Engineer: A lysine stands out among the tyrosines and aliphatic side chains on a helical face of our target, a Coat F domain-containing protein from Bacillales. The binder is an antibody Fv.

The target reads: MDPRLAQLLQMTSLYGTLAKFYEHSDPEKHIYFYKMHVQYEMQLVQMYWALHGHEHGQPESHSWDSHYHG

The starting design is: VH: EVQLQESGPGLVKPGGSLSLSCAASGFTFPNYLLSWVRQTPERGLEWVAYISSSSFSTYAPSTVKGRFTVSRDNAKNTLYLQMNSLTSEDTAVYYCAAEDFLKLLAFKYWGQGTLVTVSS VL: DIQMTQSPASLSASVGDRVTITCRASENVGFFLAWYQQKPGKSPKLLVYNANGLVEGVPSRFSGSGSGTDFSLTISSLQPEDFATYYCQHDFMLPPTFGSGTKLEIK

Co-folded model of the target and the binder:
């Protein structure tokens, strides 16, 4: 695995864990860590597309939920 | 269809109190983070209260902290805002708002707003 | 708190025009920037989330761009229903804050 991709995976996982840890106890930390998690997840998807470019998928955007309904 | 509807307008004297409610329908209410947002022509839009889906976590900015208390009753699908020690600076249209599921603080659903007037 | 500065405060344009509204954050908010449309007597309507994510059902003539501190909303060909006030809002952390708005008026 490319080291840059591995680092993005680690940061995505770290912030997701932190967000979950604070979900019910600290709204400021919960929101911040969740937003950081989303930001790293988007970078991870962008890096994956840049390295592998062999799959048809959705174009990279700042939106992480192209199929989400409200 | 998702719908949010605030309680009717209120008039209160400075130093007084007022409780707002917001009835919700058309989504699984316990899963949504809920907020109150107020608006005046002079100050625009201002976020004033947040309550988590579990009702364990709340937050209010310093402008209203200690005076405004947010709560929710998931059995009644209702969001509440208790406003105390009101001043003329609190005169505004108050909206209840809900974020899209999994999108925190981006408000997809809004009530139509209710006017609160604080005047002698 | 993060301050959001919108410009211009008001803008006059004609049906068919291309318009661009800008928003600057006082601190880096990544891509966590939303755009709202509000018509008189109505509540705000979310148009764009995450800087460039168009909400389902919003016409494709609307587009958002930017990251960090500088953002814009572009309407490629104005329609009569687009005359409204537009607000930006960061959603990076508590408290979320809004810009002061840009009123788009018919020329």
């Amino acid at each position: 695995m490319d080291p840059r991709l591995a680092q993005l995976l680690q940061m995505t996982s770290l912030y997701g864990t932190l967000a979950k840890f604070y979900e019910h106890s600290d709204p400021e930390k919960h929101i911040y860590f969740y937003k950081m998690h989303v930001q790293y997840e988007m970078q991870l998807v962008q890096m994956y597309w840049a390295l592998h470019g062999h799959e048809h998928g959705q174009p990279e955007s700042h939106s992480w939920d192209s199929h989400y309904h409200g | 269809e998702v719908q949010l509807q605030e309680s009717g307008p209120g008039l209160v004297k400075p130093g007084g109190s007022l409780s707002l409610s917001c009835a919700a329908s058309g989504f699984t209410f316990p899963n949504y983070l809920l907020s109150w947002v107020r608006q005046t022509p002079e100050r625009g839009l201002e976020w004033v209260a947040y309550i988590s889906s579990s009702s364990f976590s709340t937050y209010a900015p310093s402008t209203v902290k200690g005076r405004f208390t947010v709560s929710r009753d998931n059995a009644k699908n209702t969001l509440y805002l208790q406003m105390n020690s009101l001043t003329s600076e609190d005169t505004a249209v108050y909206y209840c708002a809900a974020e899209d599921f999994l999108k925190l603080l981006a408000f997809k659903y809004w009530g139509q707003g209710t006017l609160v007037t604080v005047s002698s | 708190d993060i301050q959001m500065t919108q410009s211009p405060a008001s803008l006059s344009a004609s049906v068919g025009d291309r318009v661009t509204i800008t928003c600057r954050a006082s601190e880096n908010v990544g891509f966590f920037l939303a755009w709202y449309q509000q018509k008189p007597g109505k509540s705000p309507k979310l148009l764009v989330y995450n800087a460039n994510g168009l909400v389902e059902g919003v016409p494709s003539r609307f587009s958002g761009s930017g990251s960090g501190t500088d953002f814009s909303l572009t309407i490629s060909s104005l329609q009569p229903e687009d005359f409204a006030t537009y607000y930006c809002q960061h959603d990076f952390m508590l408290p979320p804050t809004f810009g002061s708005g840009t009123k788009l008026e018919i020329k």

How do they meet?

Analyst: That residue, Lys35, forms a salt bridge with LC Asp91 and lies against LC Phe32 and LC Phe92. HC and LC mark the binder's heavy and light chains, and unprefixed residues are the target's. Numbering runs sequentially along each chain. All structures and outcomes here are computed rather than measured, so they may be mistaken.

Engineer: What does HC Y59R + LC F31E do?

Analyst: HC Tyr59 rests on Glu28, while LC Phe31 covers Val38, Gln39, Met42 and His62. The variant is inferior by the score and has no reliable placement. Glutamate may suit that partly greasy patch poorly, though either substitution could be responsible.

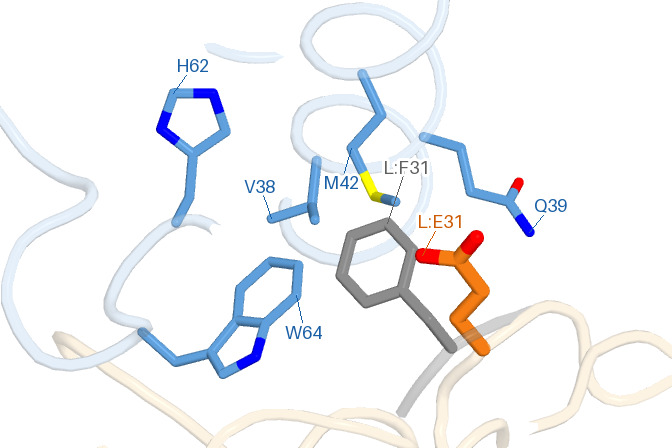
LC F31E near Val38, Gln39, Met42 and His62, with the old side chain gray, the new one orange and target residues blue. These views use one predicted model apiece and draw its polar contacts as dashes; the description keeps to bonds found in a majority of the models.

Engineer: And HC L105F?

Analyst: The leucine touches Ile31. By the score, phenylalanine is inferior, and the docking becomes uncertain. Perhaps the ring is too bulky here.

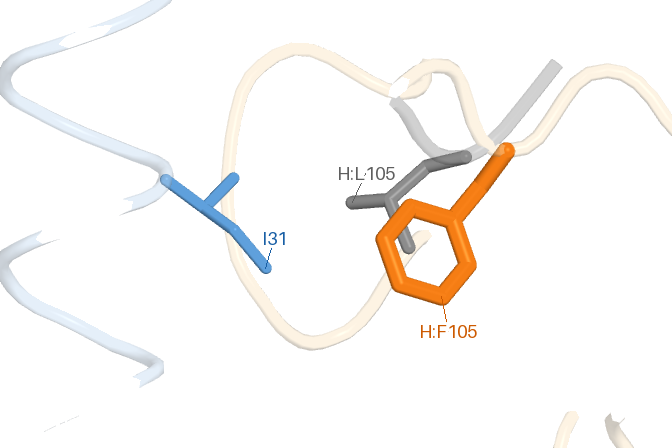
HC L105F beside Ile31.

Engineer: How about LC F92W?

Analyst: The phenylalanine lies against Tyr32, Lys35 and Met36. Tryptophan proves inferior by the score, with no dependable pose. Both are aromatic, so size or shape probably matters.

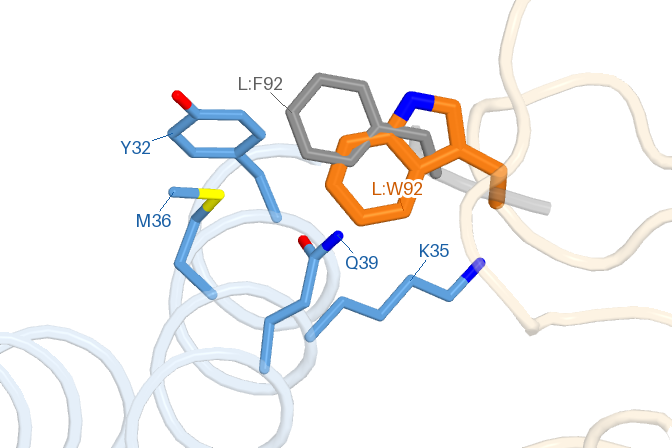
LC F92W with Tyr32, Lys35, Met36 and Gln39.

Engineer: What happens with HC Y109D + LC L94N?

Analyst: HC Tyr109 has no lasting target contact, whereas LC Leu94 meets Pro27, Glu28 and Ile31. This pair is inferior by the score, and its placement is unresolved. An amide may cover proline and isoleucine poorly, but its effect is not isolated.

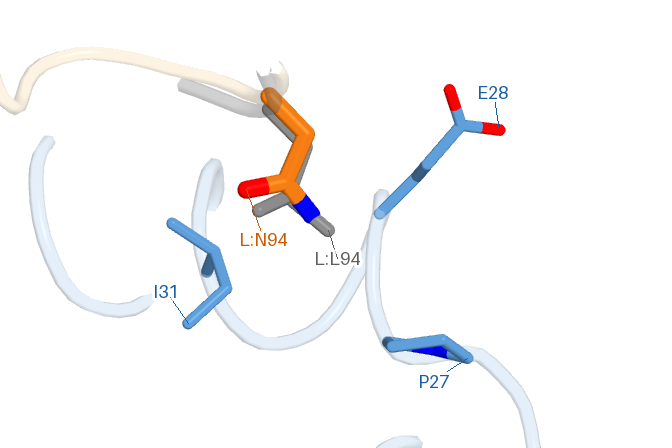
LC L94N overlaid on the parent's pose, near Pro27, Glu28 and Ile31.

Engineer: And HC Y32S + LC F32A?

Analyst: HC Tyr32 makes no consistent contact, and LC Phe32 spans Lys35, Val38 and Gln39. The result is inferior by the score, so the starting design remains the parent sequence. No trustworthy pose emerges; alanine is plausibly too short to cover that stretch of helix.

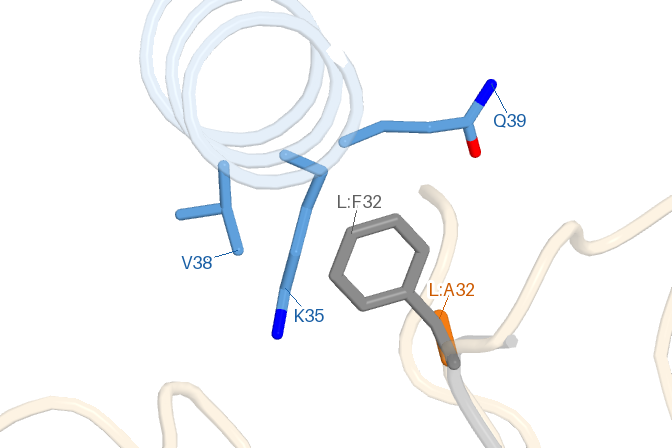
LC F32A overlaid on the parent's pose, beside Lys35, Val38 and Gln39.

Engineer: What about HC S52N + LC P96F?

Analyst: Neither original residue steadily engages the target. The variant is far superior by the score and becomes the parent sequence. HC Asn52 hydrogen-bonds to the Glu23 backbone, and LC Phe96 reaches Ile31. The pose shifts, bringing HC Ser54 against His24 and HC Phe56 against Ser25 and Pro27, while HC Tyr59 leaves Glu28 and HC Leu105 leaves Ile31. A polar anchor and new hydrophobic packing may both contribute.

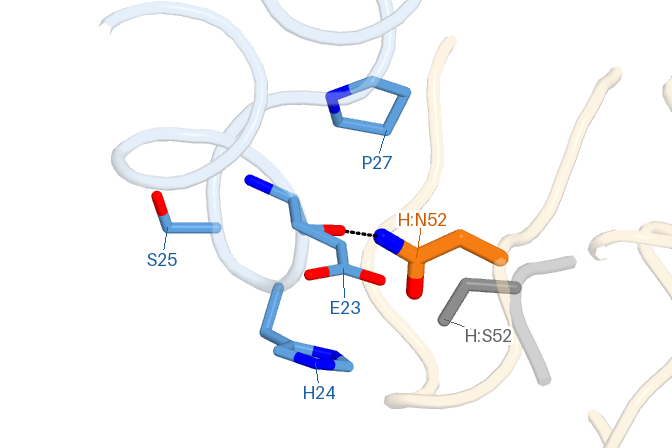
HC S52N with Glu23, His24, Ser25 and Pro27.

Engineer: How does HC F56I + LC L94F fare?

Analyst: In this parent, HC Phe56 contacts His24, Ser25 and Pro27, and LC Leu94 contacts Glu28 and Ile31. The variant is about level by the score and is not kept. HC Ile56 gives up His24 and LC Phe94 adds Pro27, but HC Tyr50 and LC Phe96 lose Ile31, and LC Asn50 loses His62. The changes seem to cancel.

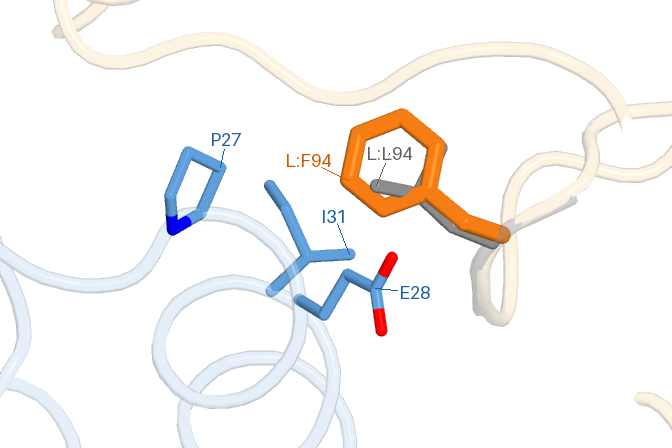
LC L94F beside Pro27, Glu28 and Ile31.

Engineer: And HC K103F?

Analyst: The lysine only grazes Ser66. Its replacement is far inferior by the score. The phenylalanine brushes Asp65, and LC Phe32 loses Gln39, but these small changes do not explain so large a drop.

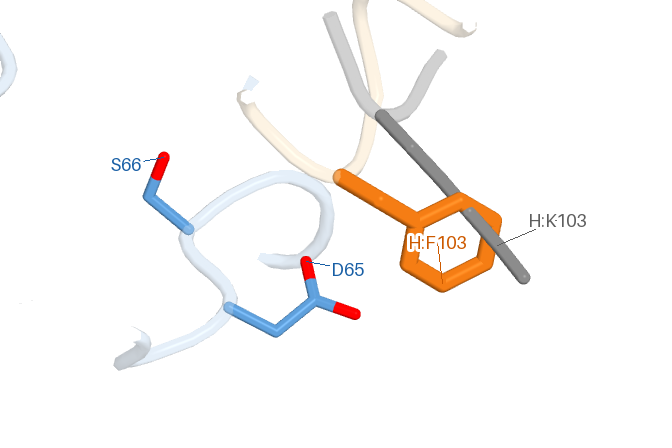
HC K103F near Asp65 and Ser66.

Engineer: What comes of LC N52R + LC L94Y?

Analyst: LC Asn52 sits against His62, and LC Leu94 against Glu28 and Ile31. By the score this is far inferior, with no credible docking. Since a variant with LC Phe94 is tolerated, the tyrosine's hydroxyl or the long, charged arginine is a likelier cause than the ring.

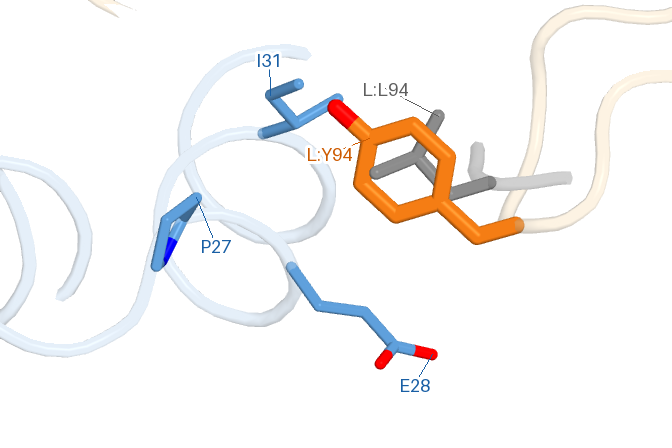
LC L94Y with Pro27, Glu28 and Ile31.

Engineer: And HC S53K + LC L94G?

Analyst: HC Ser53 skims His24, and LC Leu94 again covers Glu28 and Ile31. The combination is far inferior by the score and cannot be placed reliably. Glycine removes the packing side chain and may loosen the loop, though the lysine could also interfere.

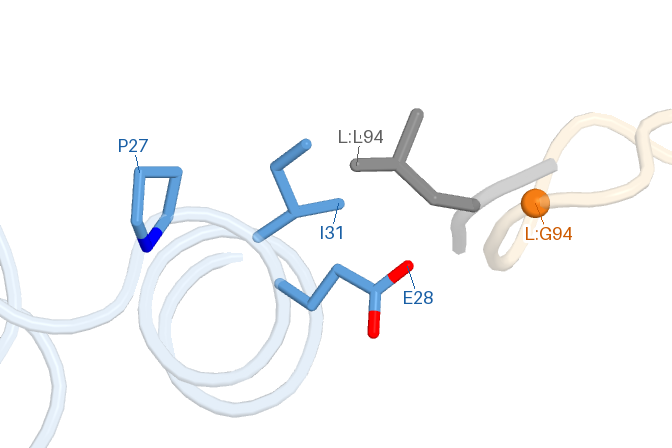
LC L94G near Pro27, Glu28 and Ile31.

Engineer: What does HC L33Y do?

Analyst: The leucine has no stable target partner. Tyrosine is superior by the score and joins the parent sequence. It lies against His30 and hydrogen-bonds to it, suggesting that its reach and hydroxyl both help. HC Ser57 gains His24, HC Tyr59 regains Glu28, and HC Leu102 makes a backbone hydrogen bond to Tyr34, while HC Phe56 lets go of the target.

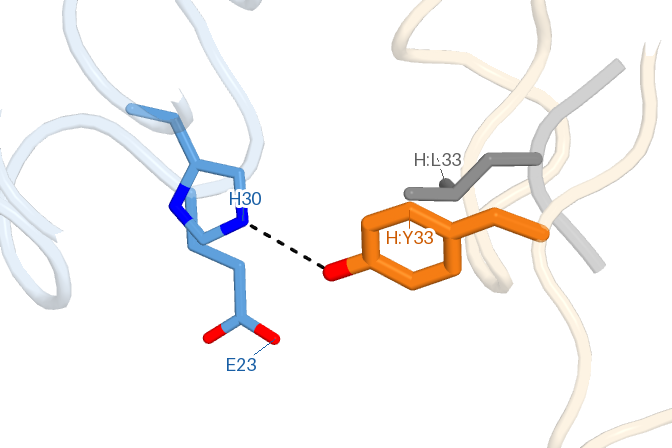
HC L33Y with Glu23 and His30.

Engineer: How about HC S57K + HC L102N?

Analyst: HC Ser57 hydrogen-bonds to the Glu23 backbone and touches His24; HC Leu102 holds Tyr34 through packing and its backbone bond. The pair comes out far inferior by the score. HC Lys57 merely brushes Pro27, and HC Asn102 hardly reaches Tyr34. Nearby contacts rearrange, including a new hydrogen bond from HC Thr58 to Glu28, but apparently cannot replace the lost anchors.

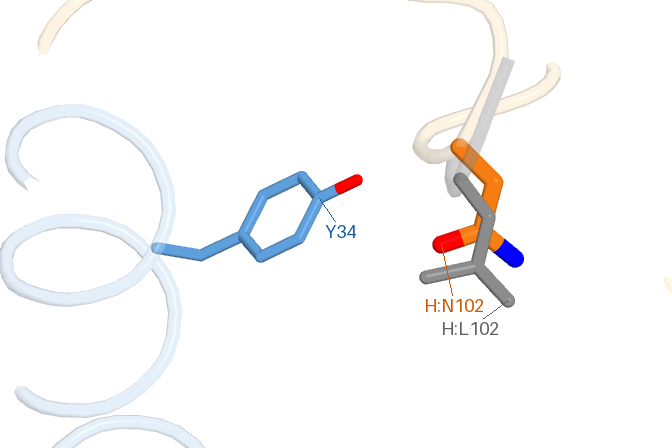
HC L102N beside Tyr34.

Engineer: And HC F101L + LC F92L?

Analyst: HC Phe101 covers Ile31, Tyr34 and Lys35, and LC Phe92 covers Tyr32, Lys35 and Met36. Together the leucines are far inferior by the score. HC Leu101 makes just a backbone hydrogen bond to Tyr34, and LC Leu92 retains only Tyr32. HC Leu102 also loses Tyr34, and HC Ser57 loses His24. Thinner packing around Lys35 is a plausible cause.

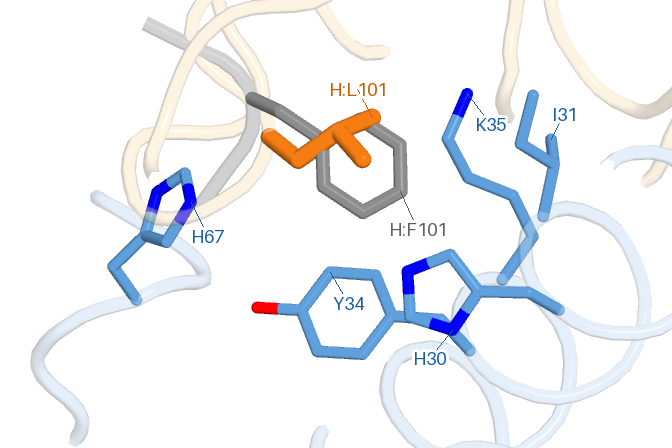
HC F101L with His30, Ile31, Tyr34 and Lys35.

Engineer: What about LC F31L + LC F32L?

Analyst: LC Phe31 meets Val38, Met42 and His62, while LC Phe32 meets Lys35, Val38 and Gln39. This variant is far inferior by the score, and its pose is uncertain. Leucine is still hydrophobic, so at least one position seems to need a broad ring.

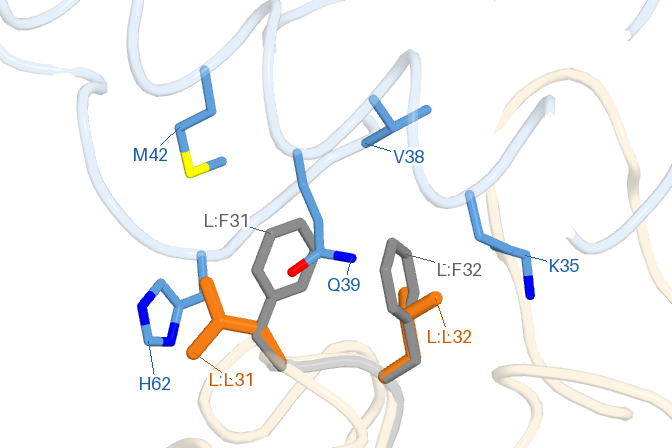
LC F31L + LC F32L overlaid on the parent's pose, near Lys35, Val38, Gln39, Met42 and His62.

Engineer: How does HC L102D + LC F32W compare?

Analyst: HC Leu102 holds Tyr34, and LC Phe32 lies across Lys35, Val38 and Gln39. By the score, the variant is inferior. The tryptophan keeps those contacts and adds a hydrogen bond to Gln39, but HC Asp102 trades Tyr34 for His69. HC Tyr33 loses its bond to His30, and HC Phe56 returns to the target as HC Ser57 and HC Tyr59 lose packing. The heavy-chain losses may outweigh the gains.

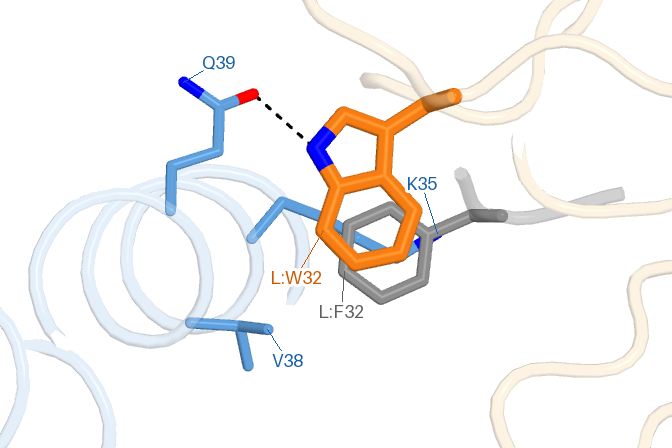
LC F32W with Lys35, Val38 and Gln39.

Engineer: And HC S55G + LC G30F?

Analyst: HC Ser55 lacks a steady contact, and LC Gly30 scarcely meets Gln39. This pair is superior by the score, and both enter the parent sequence. LC Phe30 settles against Met36 and Gln39, although LC Met93 loses Tyr32. The added aromatic cover may help, but HC Gly55, still without a steady contact, could contribute through loop shape.

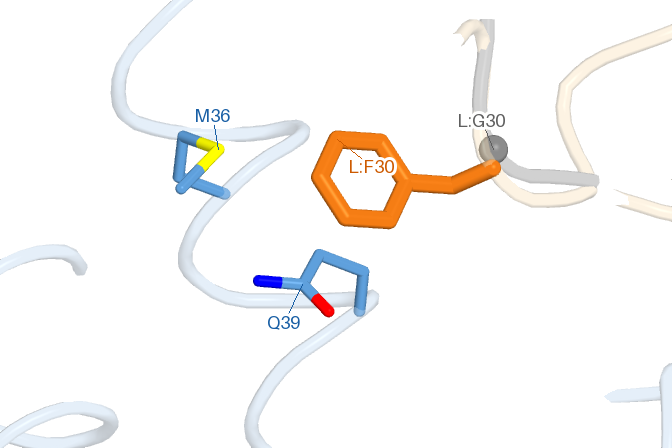
LC G30F beside Met36 and Gln39.

Engineer: What happens with HC F101L + HC L104E?

Analyst: HC Phe101 now contacts His30, Ile31, Tyr34 and Lys35, and HC Leu104 contacts Tyr34, Lys35 and Val38. The variant is roughly equal by the score, so the parent sequence stays. HC Leu101 only grazes the target and HC Leu102 loses Tyr34, but HC Glu104 hydrogen-bonds to Tyr34 and keeps Val38, which may compensate. This also hints that LC F92L matters in the earlier drop with HC F101L.

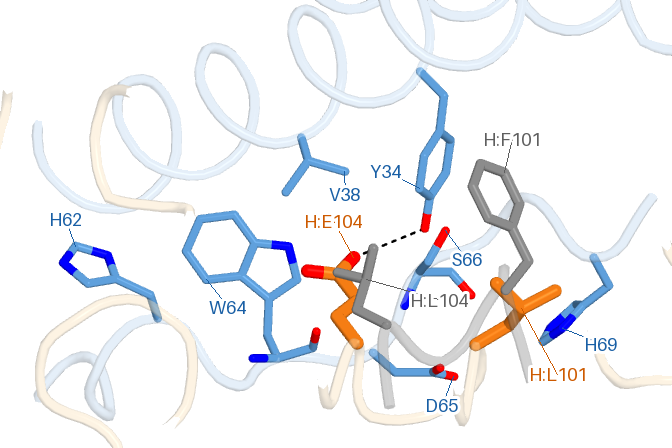
HC F101L + HC L104E near Tyr34, Val38, Asp65 and His69.

Engineer: Which design comes out best overall?

Analyst: The one carrying HC L33Y + HC S52N + HC S55G + LC G30F + LC P96F. It is far superior to the start by the score, and its interface is predicted with confidence.

Its sequence is: VH: EVQLQESGPGLVKPGGSLSLSCAASGFTFPNYYLSWVRQTPERGLEWVAYINSSGFSTYAPSTVKGRFTVSRDNAKNTLYLQMNSLTSEDTAVYYCAAEDFLKLLAFKYWGQGTLVTVSS VL: DIQMTQSPASLSASVGDRVTITCRASENVFFFLAWYQQKPGKSPKLLVYNANGLVEGVPSRFSGSGSGTDFSLTISSLQPEDFATYYCQHDFMLPFTFGSGTKLEIK

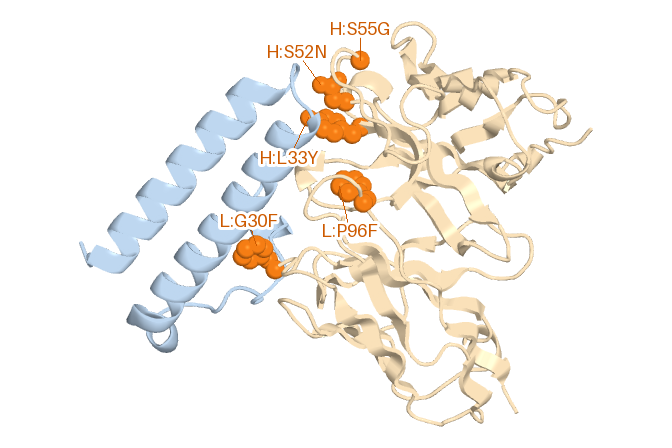
The final complex, with the target pale blue, the binder pale orange and side chains that differ from the start as orange spheres.

Engineer: So what does this target want from a binder?

Analyst: The predictions favor aromatic cover from Tyr32 to Met42, supplied by LC Phe30, LC Phe31, LC Phe32 and LC Phe92, with LC Asp91 pairing with Lys35. Around Pro27 and Ile31 they favor nonpolar side chains such as LC Leu94 and LC Phe96. Toward Glu23, His24 and His30 they favor neutral hydrogen-bonding groups, as on HC Asn52, HC Ser54 and HC Tyr33. Tyr34 takes hydrophobic packing from HC Phe101, HC Leu102 and HC Leu104, with some room for exchange.

They disfavor HC L105F, HC K103F and LC F92W individually. On the less certain evidence of paired substitutions, they also argue against shrinking the light chain's contacting rings, putting glycine in place of LC Leu94, or replacing LC Leu94 or HC Leu102 with a polar side chain.